The target is a nucleotidyltransferase domain-containing protein from a Candidatus Woesearchaeota archaeon, with the sequence: MNIKSIVSQLRKLDTKHRIKFILLFGSSATGKNTPMSDIDIAVYYEGTKEERFRFRMKASGHLPDKADVHIFQDVPLTVQKEMLQGKVVYVGDKNVLYDKNFRVMKEFNRFEKYYNECIEAYETA

The starting design, a 67-residue minibinder, is: SKELKKLKKIIREKADDQFEEAMEKVQEVGEDEEAFDEVEENFKKRMKAFAEEAKRLIKQAKEEEKQ

Predicted starting complex, target first:
């Protein structure tokens, strides 16, 4: 099953049009995947935490085991950054995508700055 | 030296642990801006304190190698 088929299936399951974007990330996004590799998919699903969990479970049940579906809102900031550096494969609302990209990068960069300053401080000591 | 490299590796791993903990705390606070600011300020302070302790440990290890 290729990424276009996965996106189509996810959109069919999304009868209330809650998906705002879908990203392909990990080895599949870089083209370094193997037949044994998972296909890592991030879905931004607009809903409560319970609704997002139920959608993830429903999506996982309708896709092959190698398709690994993640909900964008439910992973740590580091993982969200990795997801956004991947490939955009569907956009339901570009304003949501642009807003999240800007906010995630801004927030991550602030924490990364403090971490890097720490490393540099003791590495030069 | 081999021992100094081991110490620096351990220090780096602990710094990475602090970063990952902060990332988890950011996710836990969600859209609460005041809680987010507190997590950020606490992390900034922790990284500064961590750097000072790391410098102390590295200096001590270098002095012990000279003896």
């Amino acid at each position: 099953m290729n990424i276009k088929s996965i996106v189509s299936q996810l959109r069919k399951l999304d009868t209330k049009h809650r998906i705002k974007f879908i990203l392909l990330f990990g080895s599949s996004a870089t083209g370094k995947n193997t037949p044994m590799s998972d296909i890592d998919i991030a879905v931004y699903y607009e809903g409560t935490k319970e609704e997002r969990f139920r959608f993830r479970m429903k999506a996982s049940g309708h896709l092959p085991d190698k398709a690994d579906v993640h909900i964008f809102q439910d992973v740590p900031l580091t993982v969200q950054k990795e997801m956004l550096q991947g490939k955009v494969v569907y956009v339901g609302d570009k304003n949501v995508l642009y807003d999240k990209n800007f906010r995630v990068m801004k927030e991550f960069n602030r924490f990364e700055k403090y971490y890097n300053e720490c490393i540099e401080a003791y590495e030069t000591a | 030296s081999k021992e100094l490299k081991k110490l620096k590796k351990i220090i780096r791993e602990k710094a990475d642990d602090q970063f990952e903990e902060a990332m988890e705390k950011v996710q836990e606070v969600g859209e609460d801006e005041e809680a987010f600011d507190e997590v950020e300020e606490n992390f900034k302070k922790r990284m500064k304190a961590f750097a000072e302790e790391a410098k102390r440990l590295i200096k001590q290890a270098k002095e012990e190698e000279k003896q």

The site centres on a target helix displaying Phe108, Phe111, Tyr114, Tyr115, Cys118 and Tyr122, with charged Glu107, Arg110 and Glu112 alongside. Val75, Pro76 and Leu77 form a neighbouring nonpolar patch. Two binder helices cover this surface. Every structure and effect described here is a prediction, and none rests on a binding measurement. Each step modifies the parent sequence, the best design up to that point, and is compared with it.

The first step combines F43V and A54S in the binder's second helix. Phe43 lies against the target's Phe111, Tyr114 and Tyr115, and Ala54 against Tyr122. Predicted binding is far weaker, and the parent sequence stays. The complex cannot be modelled reliably, so the new contacts are unknown. Valine probably leaves a gap among the aromatic rings, though the polar serine may also contribute.

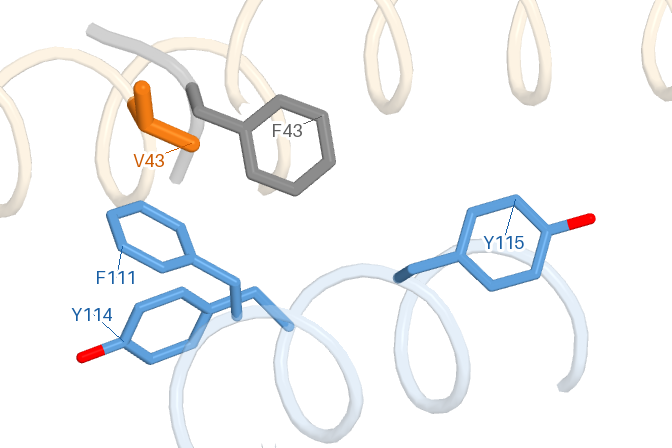
F43V beside the target's Phe111, Tyr114 and Tyr115, with the old side chain gray, the new one orange and target residues blue. Throughout, dashed lines are the polar contacts of just the one model drawn; some don't hold up in repeat predictions, and the text doesn't count them.

The next step pairs F43V with I58Y, replacing an isoleucine that rests on the target's Tyr122. This variant ranks far worse, has no dependable binding geometry and is dropped. The shared valine is the likeliest cause of both results, although it is not tested alone.

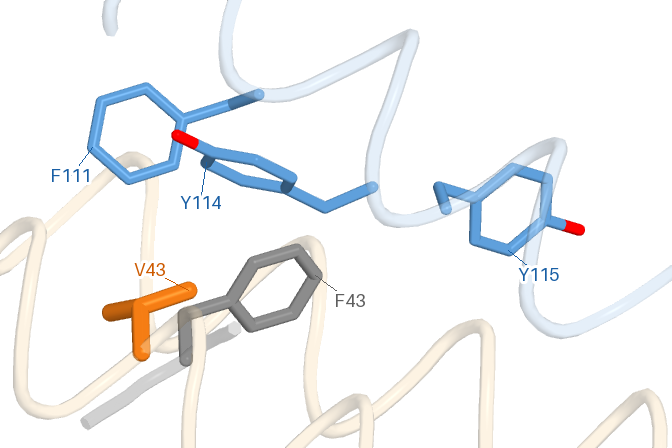
F43V with the target's Phe111, Tyr114 and Tyr115.

R12K and F50H alter one position in each helix. Arg12 hydrogen-bonds to the target's Tyr115 and touches Ile119, while Phe50 meets Cys118. The pair is expected to enhance affinity and enters the parent sequence. Lys12 keeps the hydrogen bond but leaves Ile119, and His50 still meets Cys118. The binder's Ala15 and Asp16 now pack against Tyr115, and Met23 gains a backbone hydrogen bond with the target's Leu77, while Lys55 leaves Ala125. A slightly better seating of the first helix may explain the gain, which cannot be assigned to either substitution.

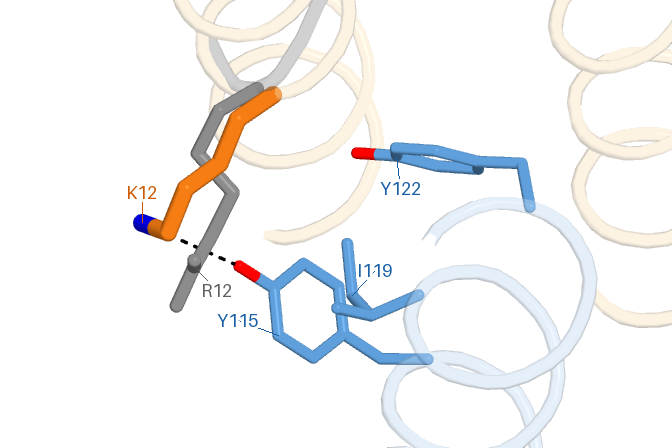
R12K near the target's Tyr115, Ile119 and Tyr122.

D16S shortens a first-helix residue that both hydrogen-bonds to and leans on the target's Tyr115. Predicted binding is essentially unchanged, and Asp16 is retained. Serine preserves the hydrogen bond without the packing, and the binder's Phe19 picks up the target's Glu112. The negative charge at position 16 thus appears dispensable.

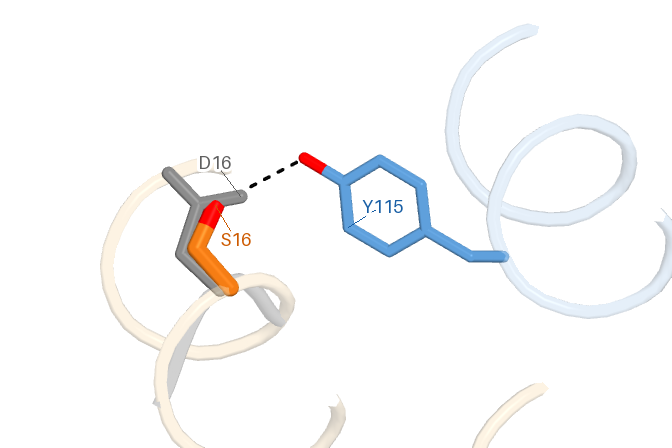
D16S next to the target's Tyr115.

Q27N is then combined with F43K. Gln27, in the first helix, touches the target's loop at Asp74, Val75 and Pro76, and Phe43 sits against Phe111 and Tyr114. The substitutions are expected to reduce affinity greatly and are discarded. No reliable arrangement emerges. Burying a lysine charge where a ring lay is plausibly costly, but the asparagine's share is unknown.

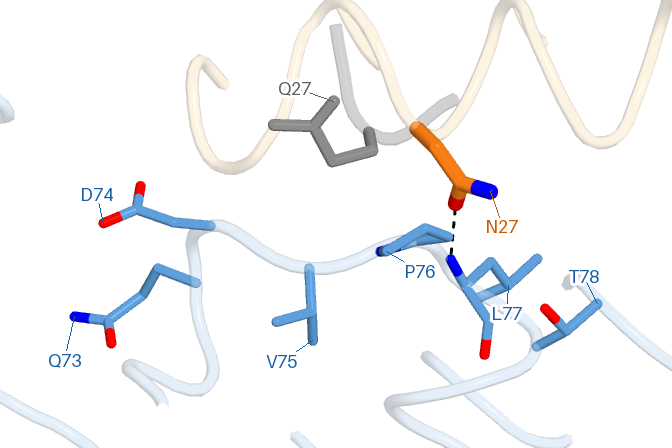
Q27N beside target residues Gln73 to Thr78.

The following step introduces I10E and E40D. Ile10 has no lasting contact with the target. Glu40, in the second helix, forms a salt bridge with the target's Arg110, hydrogen-bonds to Tyr114, and packs against that ring and Phe111. The design ranks better, and both substitutions are carried forward. Asp40 keeps both polar interactions and the Tyr114 packing but leaves Phe111, while Glu10 remains off the interface. A shorter carboxylate may lose less flexibility on binding, although Glu10 could equally help indirectly, through the binder's own helix.

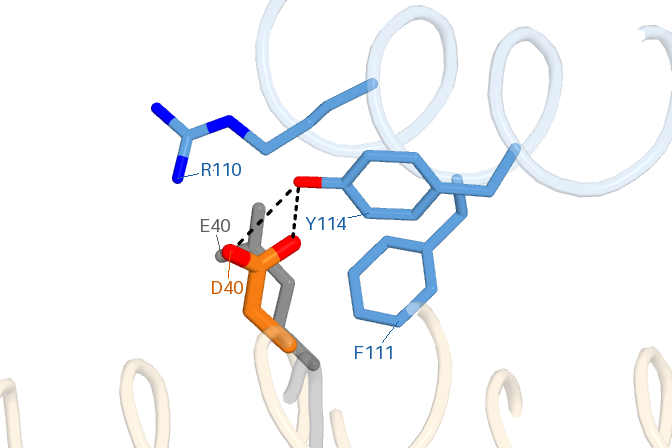
E40D with the target's Arg110, Phe111 and Tyr114.

Q27T is made alone, at a glutamine that now touches the target's Asp74 and Val75. Predicted binding is stronger, and the variant becomes the parent sequence. Thr27 hydrogen-bonds to the backbone of Val75 and nestles against Val75, Pro76, Leu77 and Gln80. Farther away, the binder's Ile58 reaches the target's Ala125. Threonine offers a hydroxyl and a methyl group close to its own backbone, a combination that seems to suit a loop presenting main-chain polar atoms among nonpolar side chains.

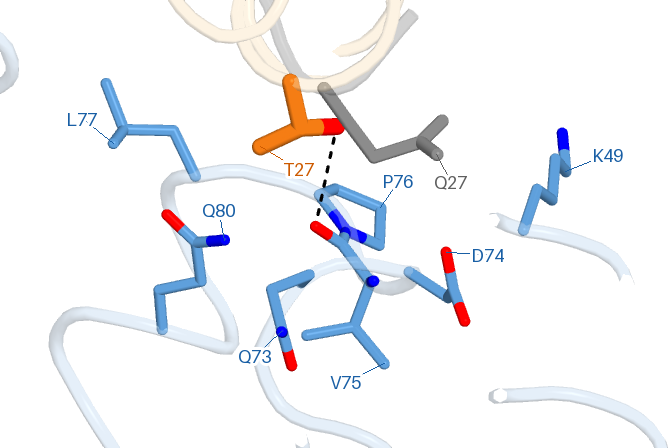
Q27T with the target's Val75, Pro76, Leu77, Gln80 and nearby residues.

A15L and F19Y enlarge residues one turn apart in the first helix. Ala15 touches the target's Tyr115, and Phe19 lies among Phe108, Phe111, Glu112 and Tyr115. The result ranks far worse and is not kept. Leu15 extends to Cys118 and Ile119, but Tyr19 loses Phe108 and Glu112, and the binder's Asp16 and Met47 no longer pack against Tyr115. Either the leucine's bulk or the tyrosine's hydroxyl may disturb a close fit.

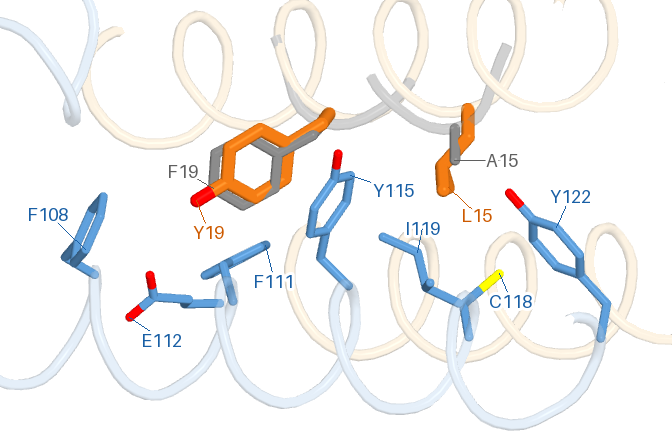
F19Y and A15L near the target's Phe108, Phe111, Glu112, Tyr115, Cys118 and Ile119.

In K8N with F43M, the lysine only grazes the target's Tyr122 and Glu123, whereas the phenylalanine meets Phe111 and Tyr114. Predicted binding is much weaker, so the parent sequence stands. The binder's placement becomes too uncertain to read contacts from. Since Lys8 is peripheral, suspicion falls on methionine, which is hydrophobic but lacks a flat, rigid ring.

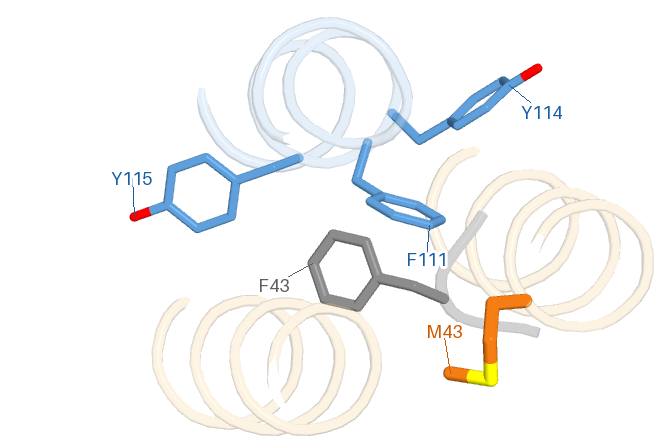
F43M beside the target's Phe111, Tyr114 and Tyr115.

D40F and A51L place larger nonpolar groups on the second helix. Asp40 engages the target's Arg110 and Tyr114, and Ala51 touches Cys118. Together they are expected to reduce affinity, and they are set aside. Phe40 lies against Arg110 and Phe111 but can form neither the salt bridge nor the hydrogen bond. Leu51 contacts Tyr122 instead of Cys118, and the binder's His50 also leaves Cys118. Lost polar pairing and crowding are both plausible causes.

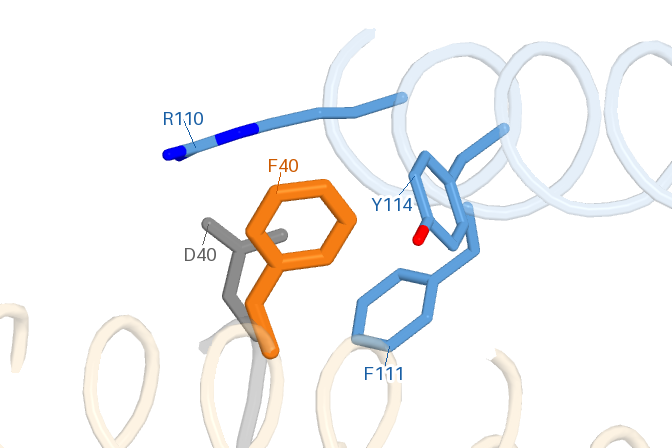
D40F with the target's Arg110, Phe111 and Tyr114.

K8E and K12R change first-helix lysines that make only marginal contact, Lys8 with the target's Tyr122 and Glu123, and Lys12 with Tyr115, Ile119 and Tyr122. The variant ranks about the same and is not adopted. Glu8 has no persistent partner, while Arg12 recovers its Tyr115 hydrogen bond and Ile119 contact. The binder's Lys55 gains the target's Ala125 as Ile58 and Lys62 lose it. These exchanges may cancel, or may simply matter little.

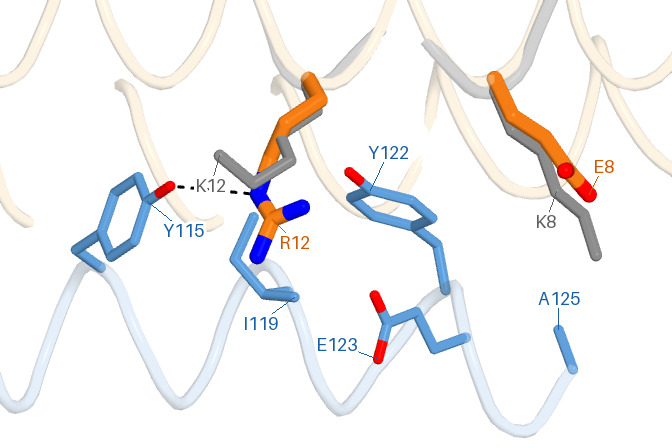
K12R and K8E near the target's Tyr115, Ile119, Tyr122, Glu123 and Ala125.

K12E reverses the charge of the same lysine at the fringe of the target's Tyr115, Ile119 and Tyr122. Predicted affinity hardly moves, and Lys12 stays, even though Glu12 sits near the like charge of the target's Glu123. Solvent exposure probably softens the repulsion. Such tolerance suggests, without proving it, that the earlier gain owed more to F50H than to R12K.

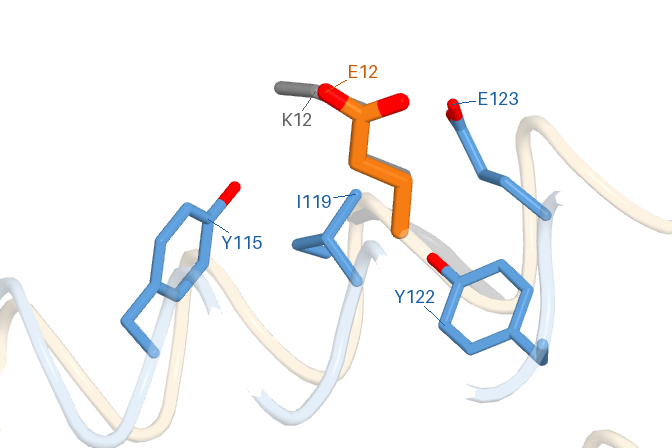
K12E beside the target's Tyr115, Ile119, Tyr122 and Glu123.

A22Q and A51M lengthen an alanine in each helix, the first touching the target's Phe111 and the second Cys118. This design ranks far worse and is abandoned. Gln22 still meets Phe111, and Met51 reaches Cys118 and Ala121. However, the binder's Val26 leaves Leu77, Val39 leaves Phe111, and Asp40 loses its hydrogen bond to Tyr114. One or both longer side chains may act as wedges that displace their neighbours.

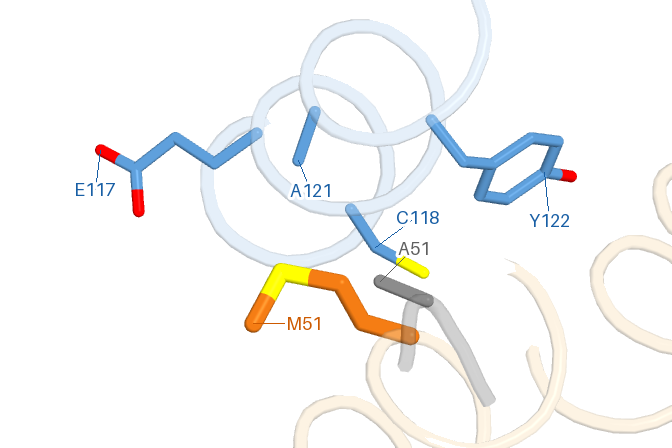
A51M with the target's Glu117, Cys118, Ala121 and Tyr122.

M47I puts a branched side chain where a second-helix methionine spans the target's Tyr114, Tyr115 and Cys118. Predicted binding is comparable, and Met47 remains. Ile47 retains Tyr114 and Cys118 but not Tyr115, and the binder's His50 slips off Cys118. Nonpolar cover here appears to matter more than exact shape.

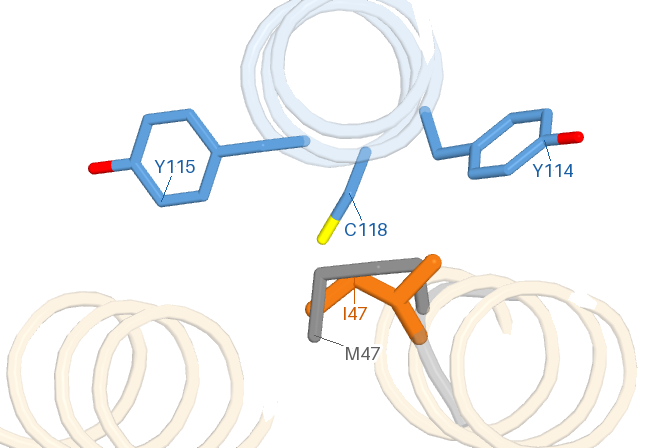
M47I against the target's Tyr114, Tyr115 and Cys118.

E31Q neutralises a binder loop residue that forms salt bridges with the target's Lys100 and Arg103, while F43Y adds a hydroxyl to the ring contacting Phe111 and Tyr114. The combination is expected to reduce affinity sharply and is rejected. Gln31 merely brushes its former partners. Tyr43 keeps its ring contacts and hydrogen-bonds to the Phe111 backbone, but the binder's Val39 loses Phe111 and Asp40 stops packing against Tyr114. The missing salt bridges, a crowded hydroxyl, or both could be responsible.

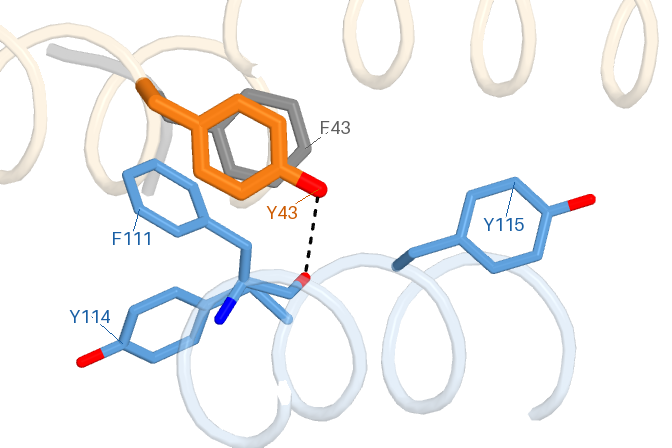
F43Y with the target's Phe111, Tyr114 and Tyr115.

A15S and D40Q alter the alanine on the target's Tyr115 and the aspartate paired with Arg110 and Tyr114. Predicted binding is far weaker, and the parent sequence is kept. Ser15 adds a hydrogen bond to Tyr122, and Gln40 forms others with Glu107 and Arg110. Yet the salt bridge and the Tyr114 hydrogen bond disappear, as does the backbone bond between the binder's Met23 and the target's Leu77. Neutral hydrogen bonds may be poor replacements for a charge pair, though the serine's effect cannot be separated.

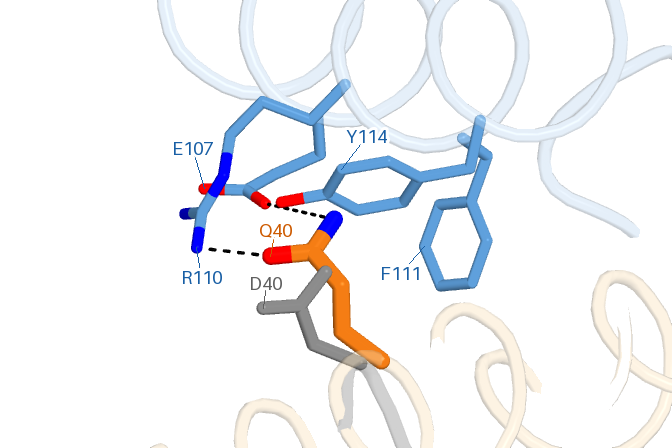
D40Q beside the target's Glu107, Arg110, Phe111 and Tyr114.

The best design carries I10E, R12K, Q27T, E40D and F50H. It ranks far better than the start, with a confidently modelled interface, and its sequence is: SKELKKLKKEIKEKADDQFEEAMEKVTEVGEDEEAFDEVDENFKKRMKAHAEEAKRLIKQAKEEEKQ

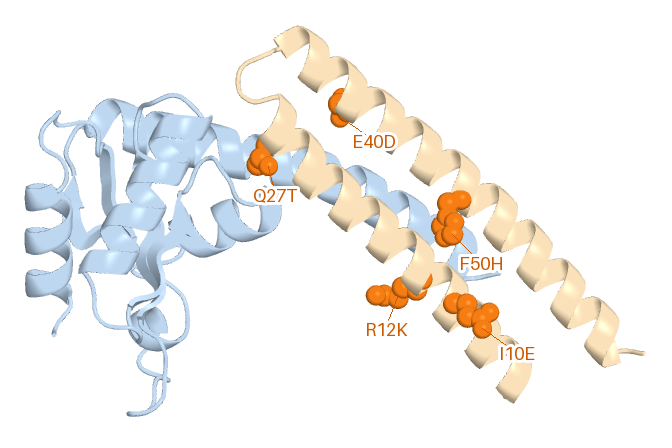
The final complex, with the target pale blue, the binder pale orange and side chains that differ from the start as orange spheres.

For this target, the predictions favor a closely fitted nonpolar core, with the binder's Phe19, Met23, Val26, Phe36, Val39 and Phe43 gathered around the target's Phe111. Phenylalanine is the safest choice at 43, since every variant replacing it ranks far worse, albeit always with a second substitution. Position 47 accepts methionine or isoleucine, and the binder's Ile11, Ala54 and Ile58 cover the target's Tyr122.

Around this core, the predictions favor threonine at binder position 27 for the target's Val75 loop, and a carboxylate at 40 for Arg110 and Tyr114. His50 beside the target's Cys118 and Glu31 facing Lys100 and Arg103 are worth keeping, while position 12 tolerates either charge and position 16 accepts serine. On the evidence of paired substitutions, the changes to avoid are enlarging the alanines at 15, 22 and 51, adding hydroxyls to the rings at 19 and 43, and removing the negative charges at 31 and 40.